The target is the Opacity protein from Alteromonadaceae.

Target sequence: MKKTLLACLLAVASTTANADWNAGLSYINLSDSDDGMDMSLGGIVGHASYDYAISDKFTLVPEFRLGVGVTDDEMVVFATPVEVELDLFSAFSVRAQYEVTEQLYVFANPSYGYAKFKITIPAFSESDSDGDWEFGYGAGAGYQVSDSTALEVRYESFDGTGALSAGVSFSF

Starting minibinder sequence: MSKKEKKKLMKKFMKDAKKIVDRRKAAGLLSEEDLEAELEELFISYFGGEATRLMRVQFKPIVLVAKLFLNQ

Co-folded model of the target and the binder:
């Protein structure tokens, strides 16, 4: 009994001690500056990811992100002001990450992202929301300010819409 | 398609969309479903395979305001 329980506890402790998890926060900006209605929507995004080391310098990093909008943008439709904001953002990605130096890394990530947008028409007291999933891809860089903390920037494209992110990642 | 061309097309789309709403209202054609269908055809004719995700998001507010104008 005691030996079996000890073995189970050691197995659990070994699993947690070998966890290569990351979690953090970033600011994301979704923009479409290619088109006539320039739109920029900001949000705060949390992430959780896991490091699968492939070699000394190459790591595959599955990542989940979840965020909410914190800014809105205004457009004018038929002389009527309309407010648009990001309501919910989420994404699944697998990052291919390469260590350039001991502190600097770069990465590229295919992603499958969900974005839900909230539309408000104040003059008529109307609102609505709509969201869908879209494939995307991106690239970024990170700088390790310590063994457990990195600053990151990332640029992604989801079907022509740009997403620029900057944030912090903590490793465990 | 270039950024400048897409911007010009969106401005033109908005003008044509307004003309559709005004014409339907003047003619007493107040079906919101028929309005949305005509606006969707117009959007596809302008942007079909070149619409970005945010452009498609921007279409929704245009339809909503158009419906409000049609039946206010």
């Amino acid at each position: 009994m005691k030996k079996t329980l000890l073995a189970c506890l050691l197995a659990v402790a070994s699993t947690t001690a070998n966890a290569d998890w990351n979690a953090g926060l970033s600011y994301i900006n979704l923009s479409d500056s290619d088109d006539g209605m320039d739109m920029s929507l900001g949000g705060i995004v949390g992430h959780a990811s896991y490091d699968y080391a492939i070699s000394d310098k190459f790591t595959l990093v599955p990542e989940f992100r979840l965020g909410v909008g914190v800014t809105d943008d205004e457009m004018v439709v038929f002389a009527t002001p309309v407010e648009v904001e990001l309501d919910l953002f989420s994404a699944f990605s697998v990052r291919a990450q390469y260590e350039v130096t001991e502190q600097l890394y770069v990465f590229a990530n295919p992603s499958y992202g969900y974005a839900k947008f909230k539309i408000t028409i104040p003059a008529f007291s109307e609102s609505d929301s709509d969201g869908d999933w879209e494939f995307g891809y991106g690239a970024g860089a990170g700088y390790q300010v310590s063994d457990s903390t990195a600053l990151e920037v990332r640029y992604e494209s989801f079907d022509g819409t740009g997403a620029l992110s900057a944030g912090v990642s903590f490793s465990f | 398609m270039s950024k400048k061309e897409k911007k010009k097309l969106m401005k033109k789309f908005m003008k044509d969309a307004k003309k559709i709403v005004d014409r339907r209202k003047a003619a007493g054609l107040l079906s919101e479903e028929d309005l949305e269908a005509e606006l969707e055809e117009l959007f596809i004719s302008y942007f079909g395979g070149e619409a970005t995700r945010l452009m498609r998001v921007q279409f929704k507010p245009i339809v909503l305001v158009a419906k409000l104008f049609l039946n206010q």

All structures and effects on binding described here are computed predictions rather than measurements.

The first variant, V21L+M55N+Q58M+V65F, ranks far worse than the starting design, which remains the reference. It cannot be placed reliably on the target, so we have only the old contacts to go on. Binder Q58 lies against target M37, M39 and M75, and binder V65 fits among target V77, F78 and I121. A phenylalanine may be too bulky there, though the other mutations could share the blame.

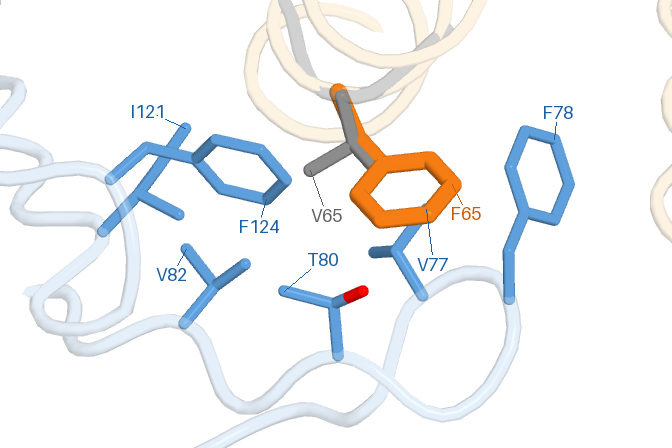
V65F laid onto the earlier pose near target V77, F78 and I121, with the old side chain gray, the new one orange and target residues blue. In every panel, a dashed line is a polar contact in that particular model; a bond that most other predictions lack is treated as absent in the text.

With K3M+M14L+K60R, predicted affinity increases. In the binder's first helix, M3 reaches target D32 as well as D34, while L14 only grazes the target strand around V77. Binder R60 keeps the lysine's contact with target I119 and salt bridge to D128, and the unchanged binder K7 gains a salt bridge to target D38. A better fit along this acidic target loop may explain the gain. All three mutations enter the reference.

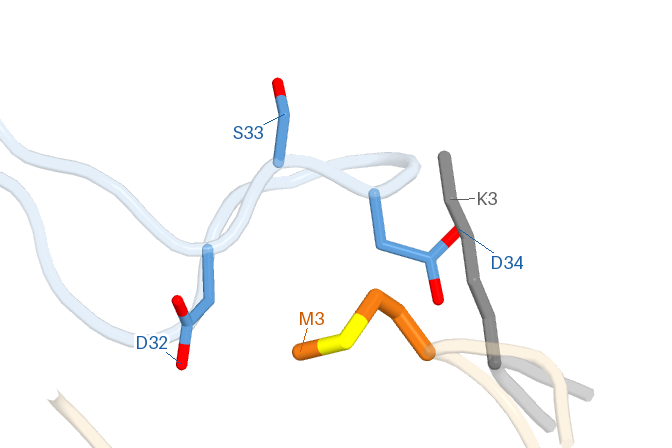
K3M beside target D32, S33 and D34.

E33D+R53W+N71R ranks about level with the new reference and is not kept. Binder position 53 gives up its salt bridge to target D132, but the indole picks up target Y114, A115 and F158, and its backbone still hydrogen-bonds to target D159 and T161. Aromatic packing may offset the lost charge pair. The other two positions have little or no contact.

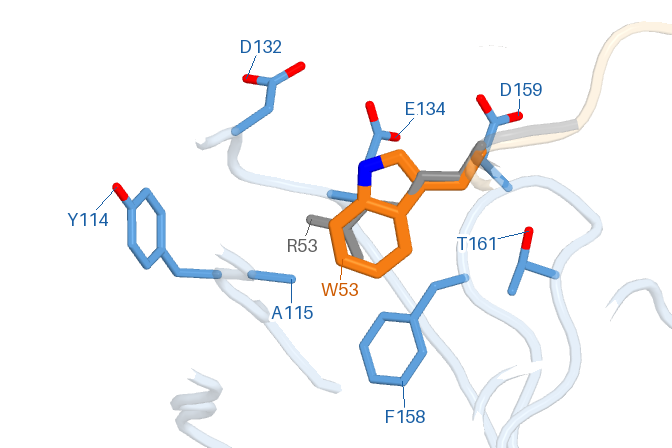
R53W among target Y114, A115, D132, E134 and F158.

For M3H+K18I+I62K+L64R, predicted affinity decreases sharply, and no dependable binding mode emerges. Binder I62 normally rests on target M75 and V77, so a lysine would bring a charge onto a nonpolar patch. That is a plausible cause, although the binder's contacts with target D32, D34, F78 and D128 are also put at risk.

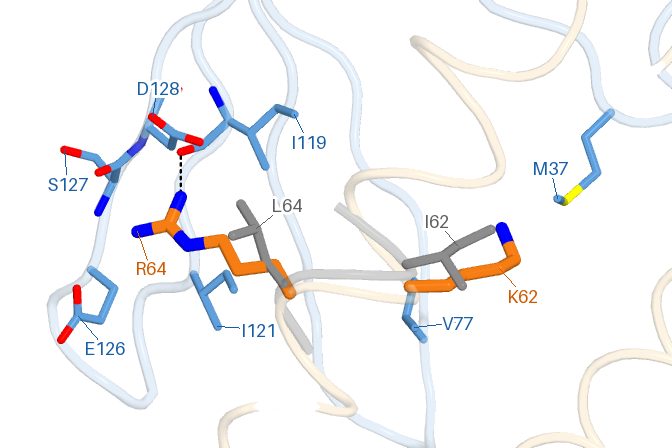
L64R and I62K with target M37, V77, I121, E126 and D128.

M55Y+L68F+F69Y ranks lower than the reference. Binder Y69 stays on target F78 and F124 and adds a hydrogen bond to T80, but binder F68 loses target E126 and Y55 finds no lasting partner. The binder also shifts, pulling its M3 and T52 off target D32. The new hydrogen bond apparently does not make up for that rearrangement.

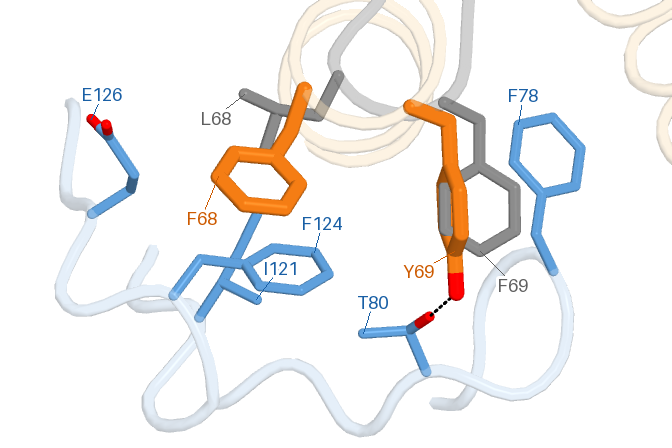
F69Y and L68F near target F78, T80, F124 and E126.

Next, M3R+L14M+A17Y+V65M brings a large decrease in predicted affinity. The larger binder residues Y17 and M65 both touch more of the surface around target F78. Elsewhere, though, binder R3 moves to target D35, K7 no longer lies against target D38, and R53 loses its salt bridge to target D132. Extra bulk at one end of the interface may disturb the fit at the other.

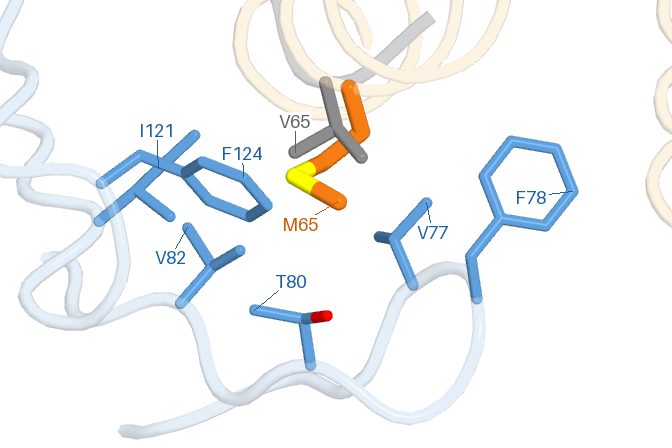
V65M among target V77, F78, T80, I121 and F124.

The variant L14F+L54S+M55F+A66F ranks much lower. In the reference, binder L54 nestles among target S31, D32, M39, F117 and T161, with a backbone hydrogen bond to T161. Serine only skims this site, and the binder moves. Its new F14 and F66 both reach target V77 and F78, but that added packing does not seem to replace the leucine anchor.

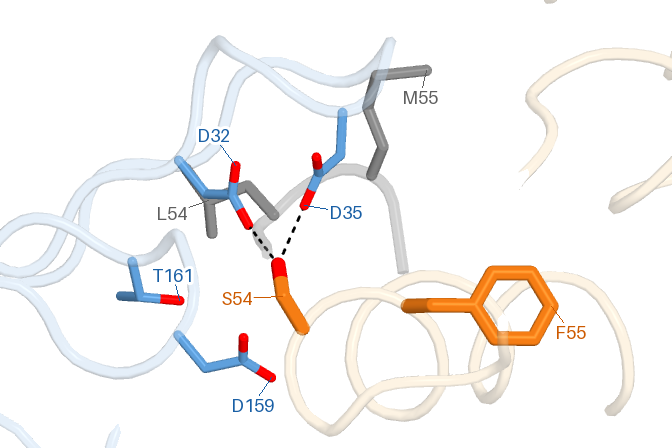
L54S and M55F near target D32, D35, D159 and T161, with the old binder laid onto the new pose.

Predicted affinity is essentially unchanged by V57S+P61I+L68R, so the reference stands. Binder S57 still meets target F117, and I61 covers the same target residues as the proline: M75, V82 and I119. Binder R68 keeps target F124 while forming a salt bridge to E126. These positions appear to allow some latitude, though the new charge pair comes with the loss of the one between binder R53 and target D132.

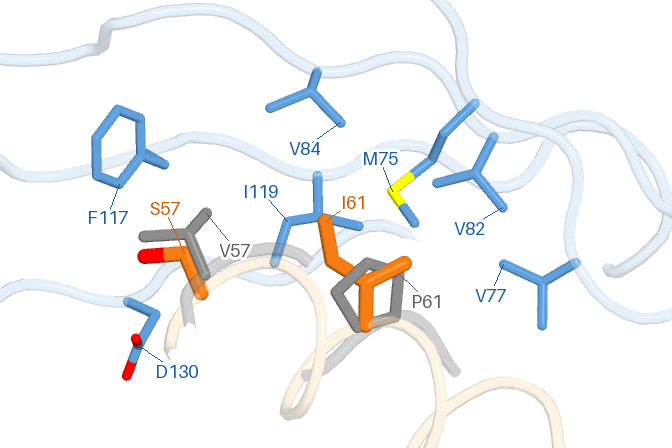
P61I and V57S with target M75, V82, F117 and I119.

L54Y+L64Y+L68K ranks far below the reference. Binder Y64 hydrogen-bonds to target E126 and K68 forms a salt bridge with it, both reasonable on their face. Binder Y54, however, is out of the leucine's site and merely brushes target D32. As with serine, vacating that site is the likeliest cost.

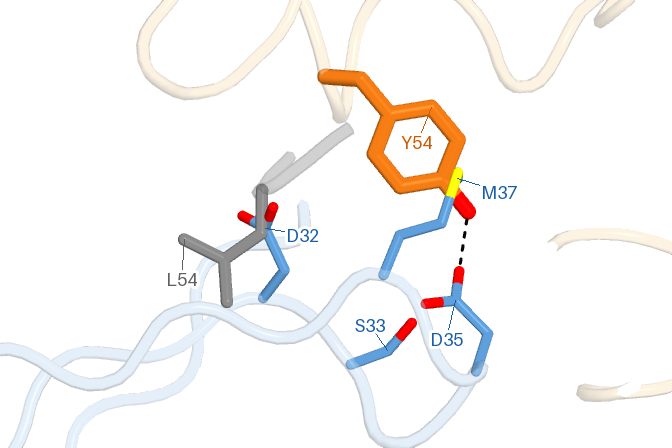
L54Y near target D32, S33, D35 and M37, with the old binder laid onto the new pose.

With T52K+R60V+A66L+F69L, predicted affinity falls steeply, and the complex is too uncertain to interpret. The mutations remove the binder threonine that hydrogen-bonds to target D32, the arginine that pairs with target D128, and the ring that touches target F78 and F124. They also enlarge binder position 66 beside target F78. Any of these changes could matter.

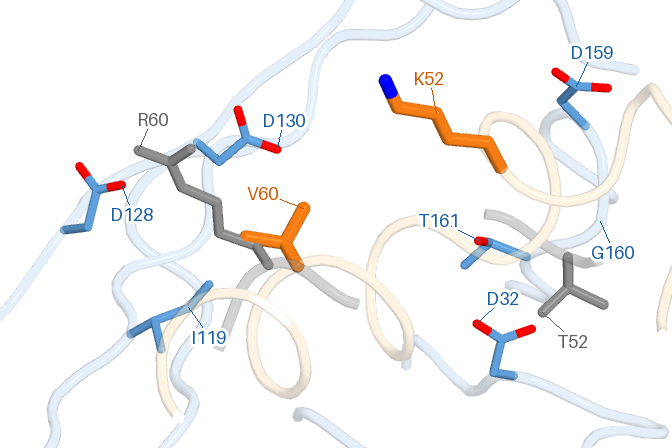
R60V and T52K with target D32, I119, D128 and G160.

L14I+R53W+P61A+A66S ranks far higher, and all four mutations pass into the reference. Binder W53 lies against target Y114, A115, F117, E134 and F158, while binder R56 takes over the salt bridge to target D132. Binder I14 now engages target F78, which S66 only grazes. The smaller A61 retains just target I119, and binder L64 moves onto target I121. R53W gave no net gain in its earlier combination, where the ring missed target F117, so the accompanying mutations may help it seat. None of the four can be credited alone.

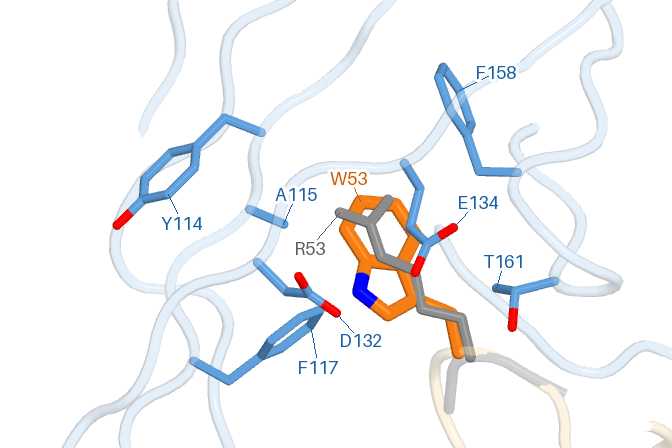
R53W among target Y114, A115, F117, E134 and F158.

Against this reference, K12Q+A17S+A27E+L68V makes no appreciable difference to the ranking and is set aside. Binder positions 12 and 27 have no persistent contact before or after. Binder S17 still touches target F78, and V68 still reaches target F124 and E126, so the unchanged rank fits a largely unchanged interface.

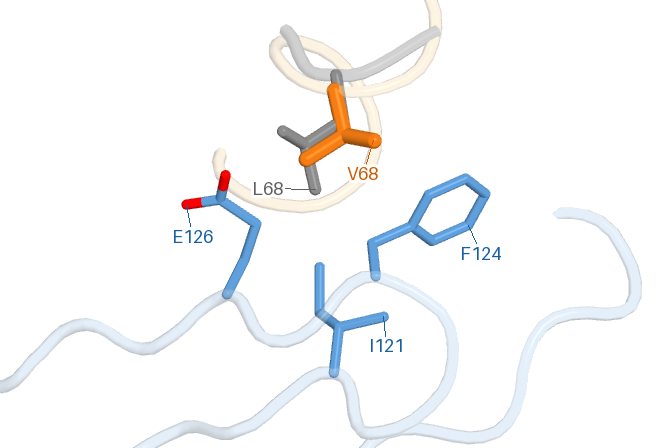
L68V beside target I121, F124 and E126.

T52N+R56K+L64H also ranks about the same and is not adopted. Binder N52 preserves the hydrogen bond to target D32 and adds one to the G160 backbone, while binder H64 bonds to target E126. Binder K56 pairs with target D132 and E134 but no longer D159. The binder's backbone hydrogen bonds from W53 and L54 disappear too, so gains and losses may roughly cancel.

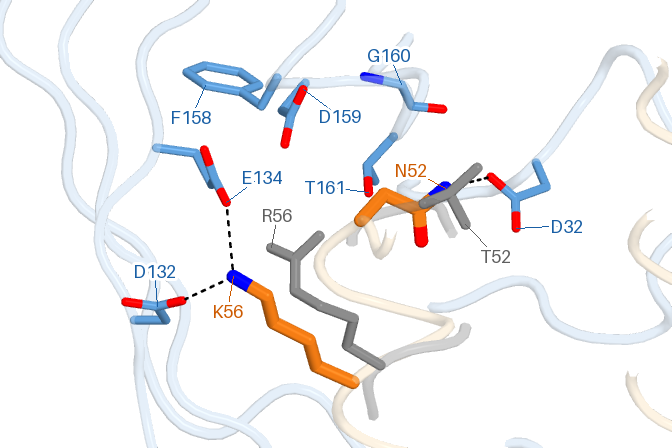
T52N and R56K with target D32, D132, E134, D159 and G160.

Predicted affinity decreases with L54F+M55Y+R56K+F69S. Binder F54 stays in the leucine's site and reaches target L30 and L41, but loses F117 and the backbone hydrogen bond to T161. Binder S69 abandons target F78 and F124, and binder A17 and V21 also come off F78. Since R56K was tolerated in the previous variant, suspicion falls mainly on positions 54 and 69.

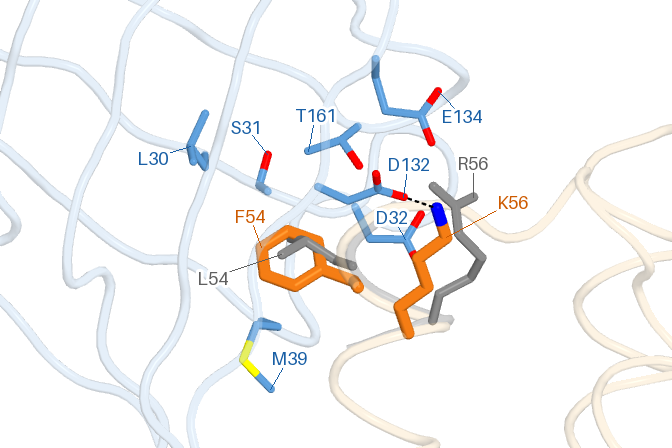
L54F and R56K near target L30, D32, M39, D132 and E134.

K4R+W53Y+S66N ranks much worse than the reference. Binder Y53 hydrogen-bonds to the target backbone at A115 and D132, but the smaller ring misses target Y114 and F158. Binder N66 meets target F78 while A17, V21 and V65 all lose it, and binder R4 stays peripheral. Poorer nonpolar packing at either site could account for the drop.

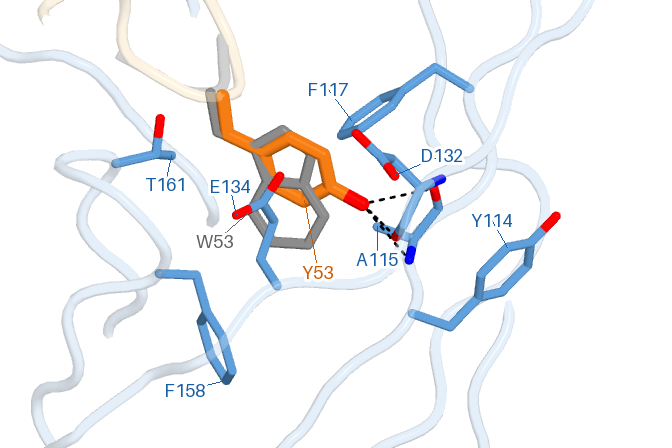
W53Y among target Y114, A115, F117, D132 and F158.

For A17V+K18N+S66D, the predicted affinity is far lower. All three positions surround target F78. Binder N18 and D66 touch the ring, whereas V17 and V21 do not, and binder W53 and L54 lose their backbone hydrogen bonds. An amide and a carboxylate are probably poor neighbors for a phenyl ring compared with aliphatic groups, including the stem of a lysine.

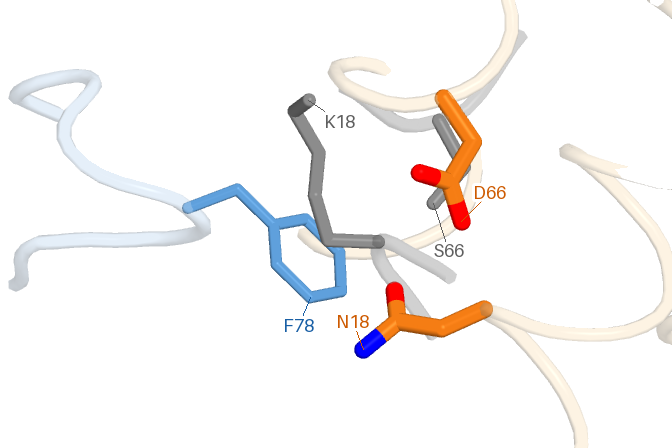
K18N and S66D beside target F78.

L54Y+A61G+L64F+L68F ranks far worse. This time binder Y54 stays near the leucine's site and hydrogen-bonds to target D73, yet it still misses F117. Binder G61 has little hold on target I119 and may destabilize the helix. The two new phenylalanines spread over target I121 and E126, while binder F69 loses target F124, perhaps through crowding.

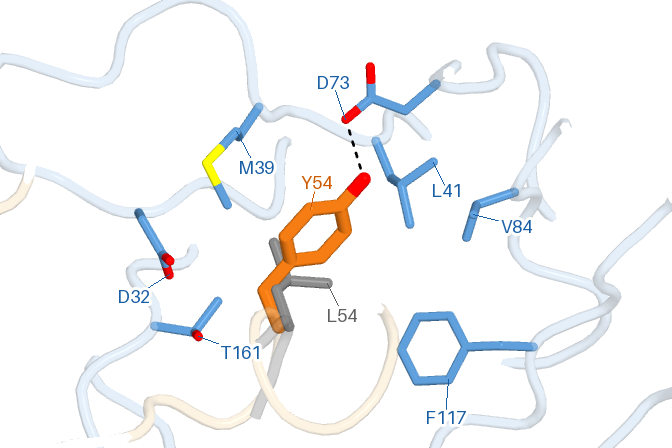
L54Y among target D32, M39, L41, D73, F117 and T161.

With I14M+R60M+L64F+S66N, predicted affinity decreases markedly. Binder R60 pairs with target D130 in the reference, and methionine can touch that aspartate but not complement its charge. Binder F64 broadens its contact, but M14 moves from target F78 to V77, and binder A17 and V21 again leave F78 as N66 meets it. The lost salt bridge and the disturbed cluster are both plausible causes.

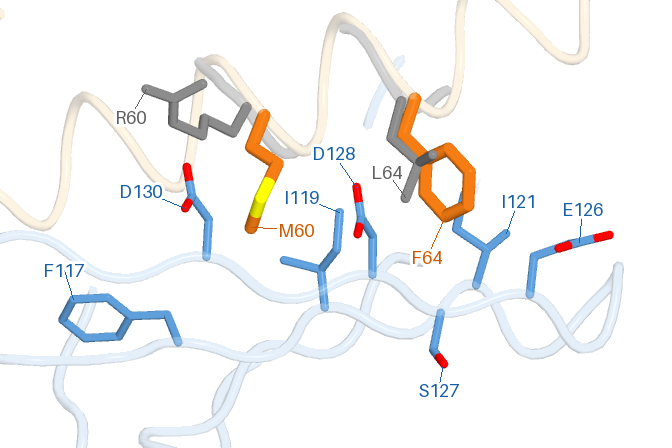
L64F and R60M with target I119, I121, E126, D128 and D130.

The best design overall is therefore the reference established by L14I+R53W+P61A+A66S. It differs from the start by K3M+M14I+R53W+K60R+P61A+A66S, ranks far higher, and has a confidently predicted interface.

Final sequence: MSMKEKKKLMKKFIKDAKKIVDRRKAAGLLSEEDLEAELEELFISYFGGEATWLMRVQFRAIVLVSKLFLNQ

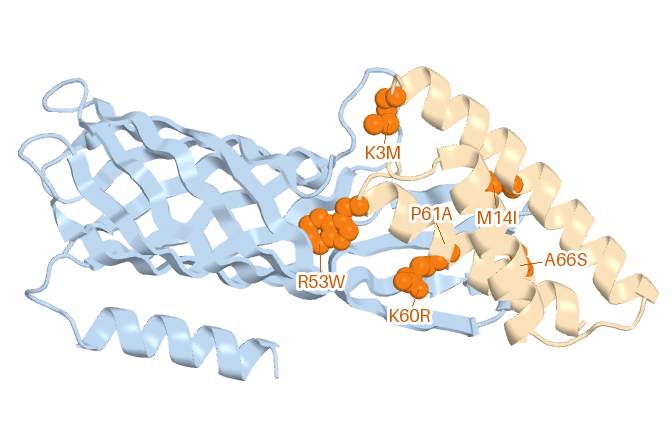
The whole final complex, with the target pale blue, the binder pale orange and side chains that differ from the start as orange spheres.

The predictions favor a binder that lays its third helix across the target's strands, with nonpolar anchors at both ends. Because mutations always came in groups, the individual preferences are inferences. At one end, the favored pair is tryptophan at binder position 53, against target Y114, F117 and F158, and leucine at 54, between target M39, F117 and T161. Every variant replacing that leucine loses its contact with F117 and ranks lower. Nearby, the acidic target surface suits a small hydrogen-bonding residue at binder position 52, facing target D32, and positive charges at 56 and 60, facing target D132, E134 and D128 or D130.

At the other end, target V77, F78, I121 and F124 are best covered by binder I62, V65 and F69, helped by I14, A17, K18 and V21 from the first helix. Binder positions 17 and 66 do best when small, 68 accepts several side chains, and M3 and K7 engage the target loop from D32 to D38. The predictions argue against extra bulk at binder positions 17, 65 and 66, charge at 62 or 66, and loss of the charge at 60 or the ring at 69. Added contacts do not appear to repay disturbing either anchor.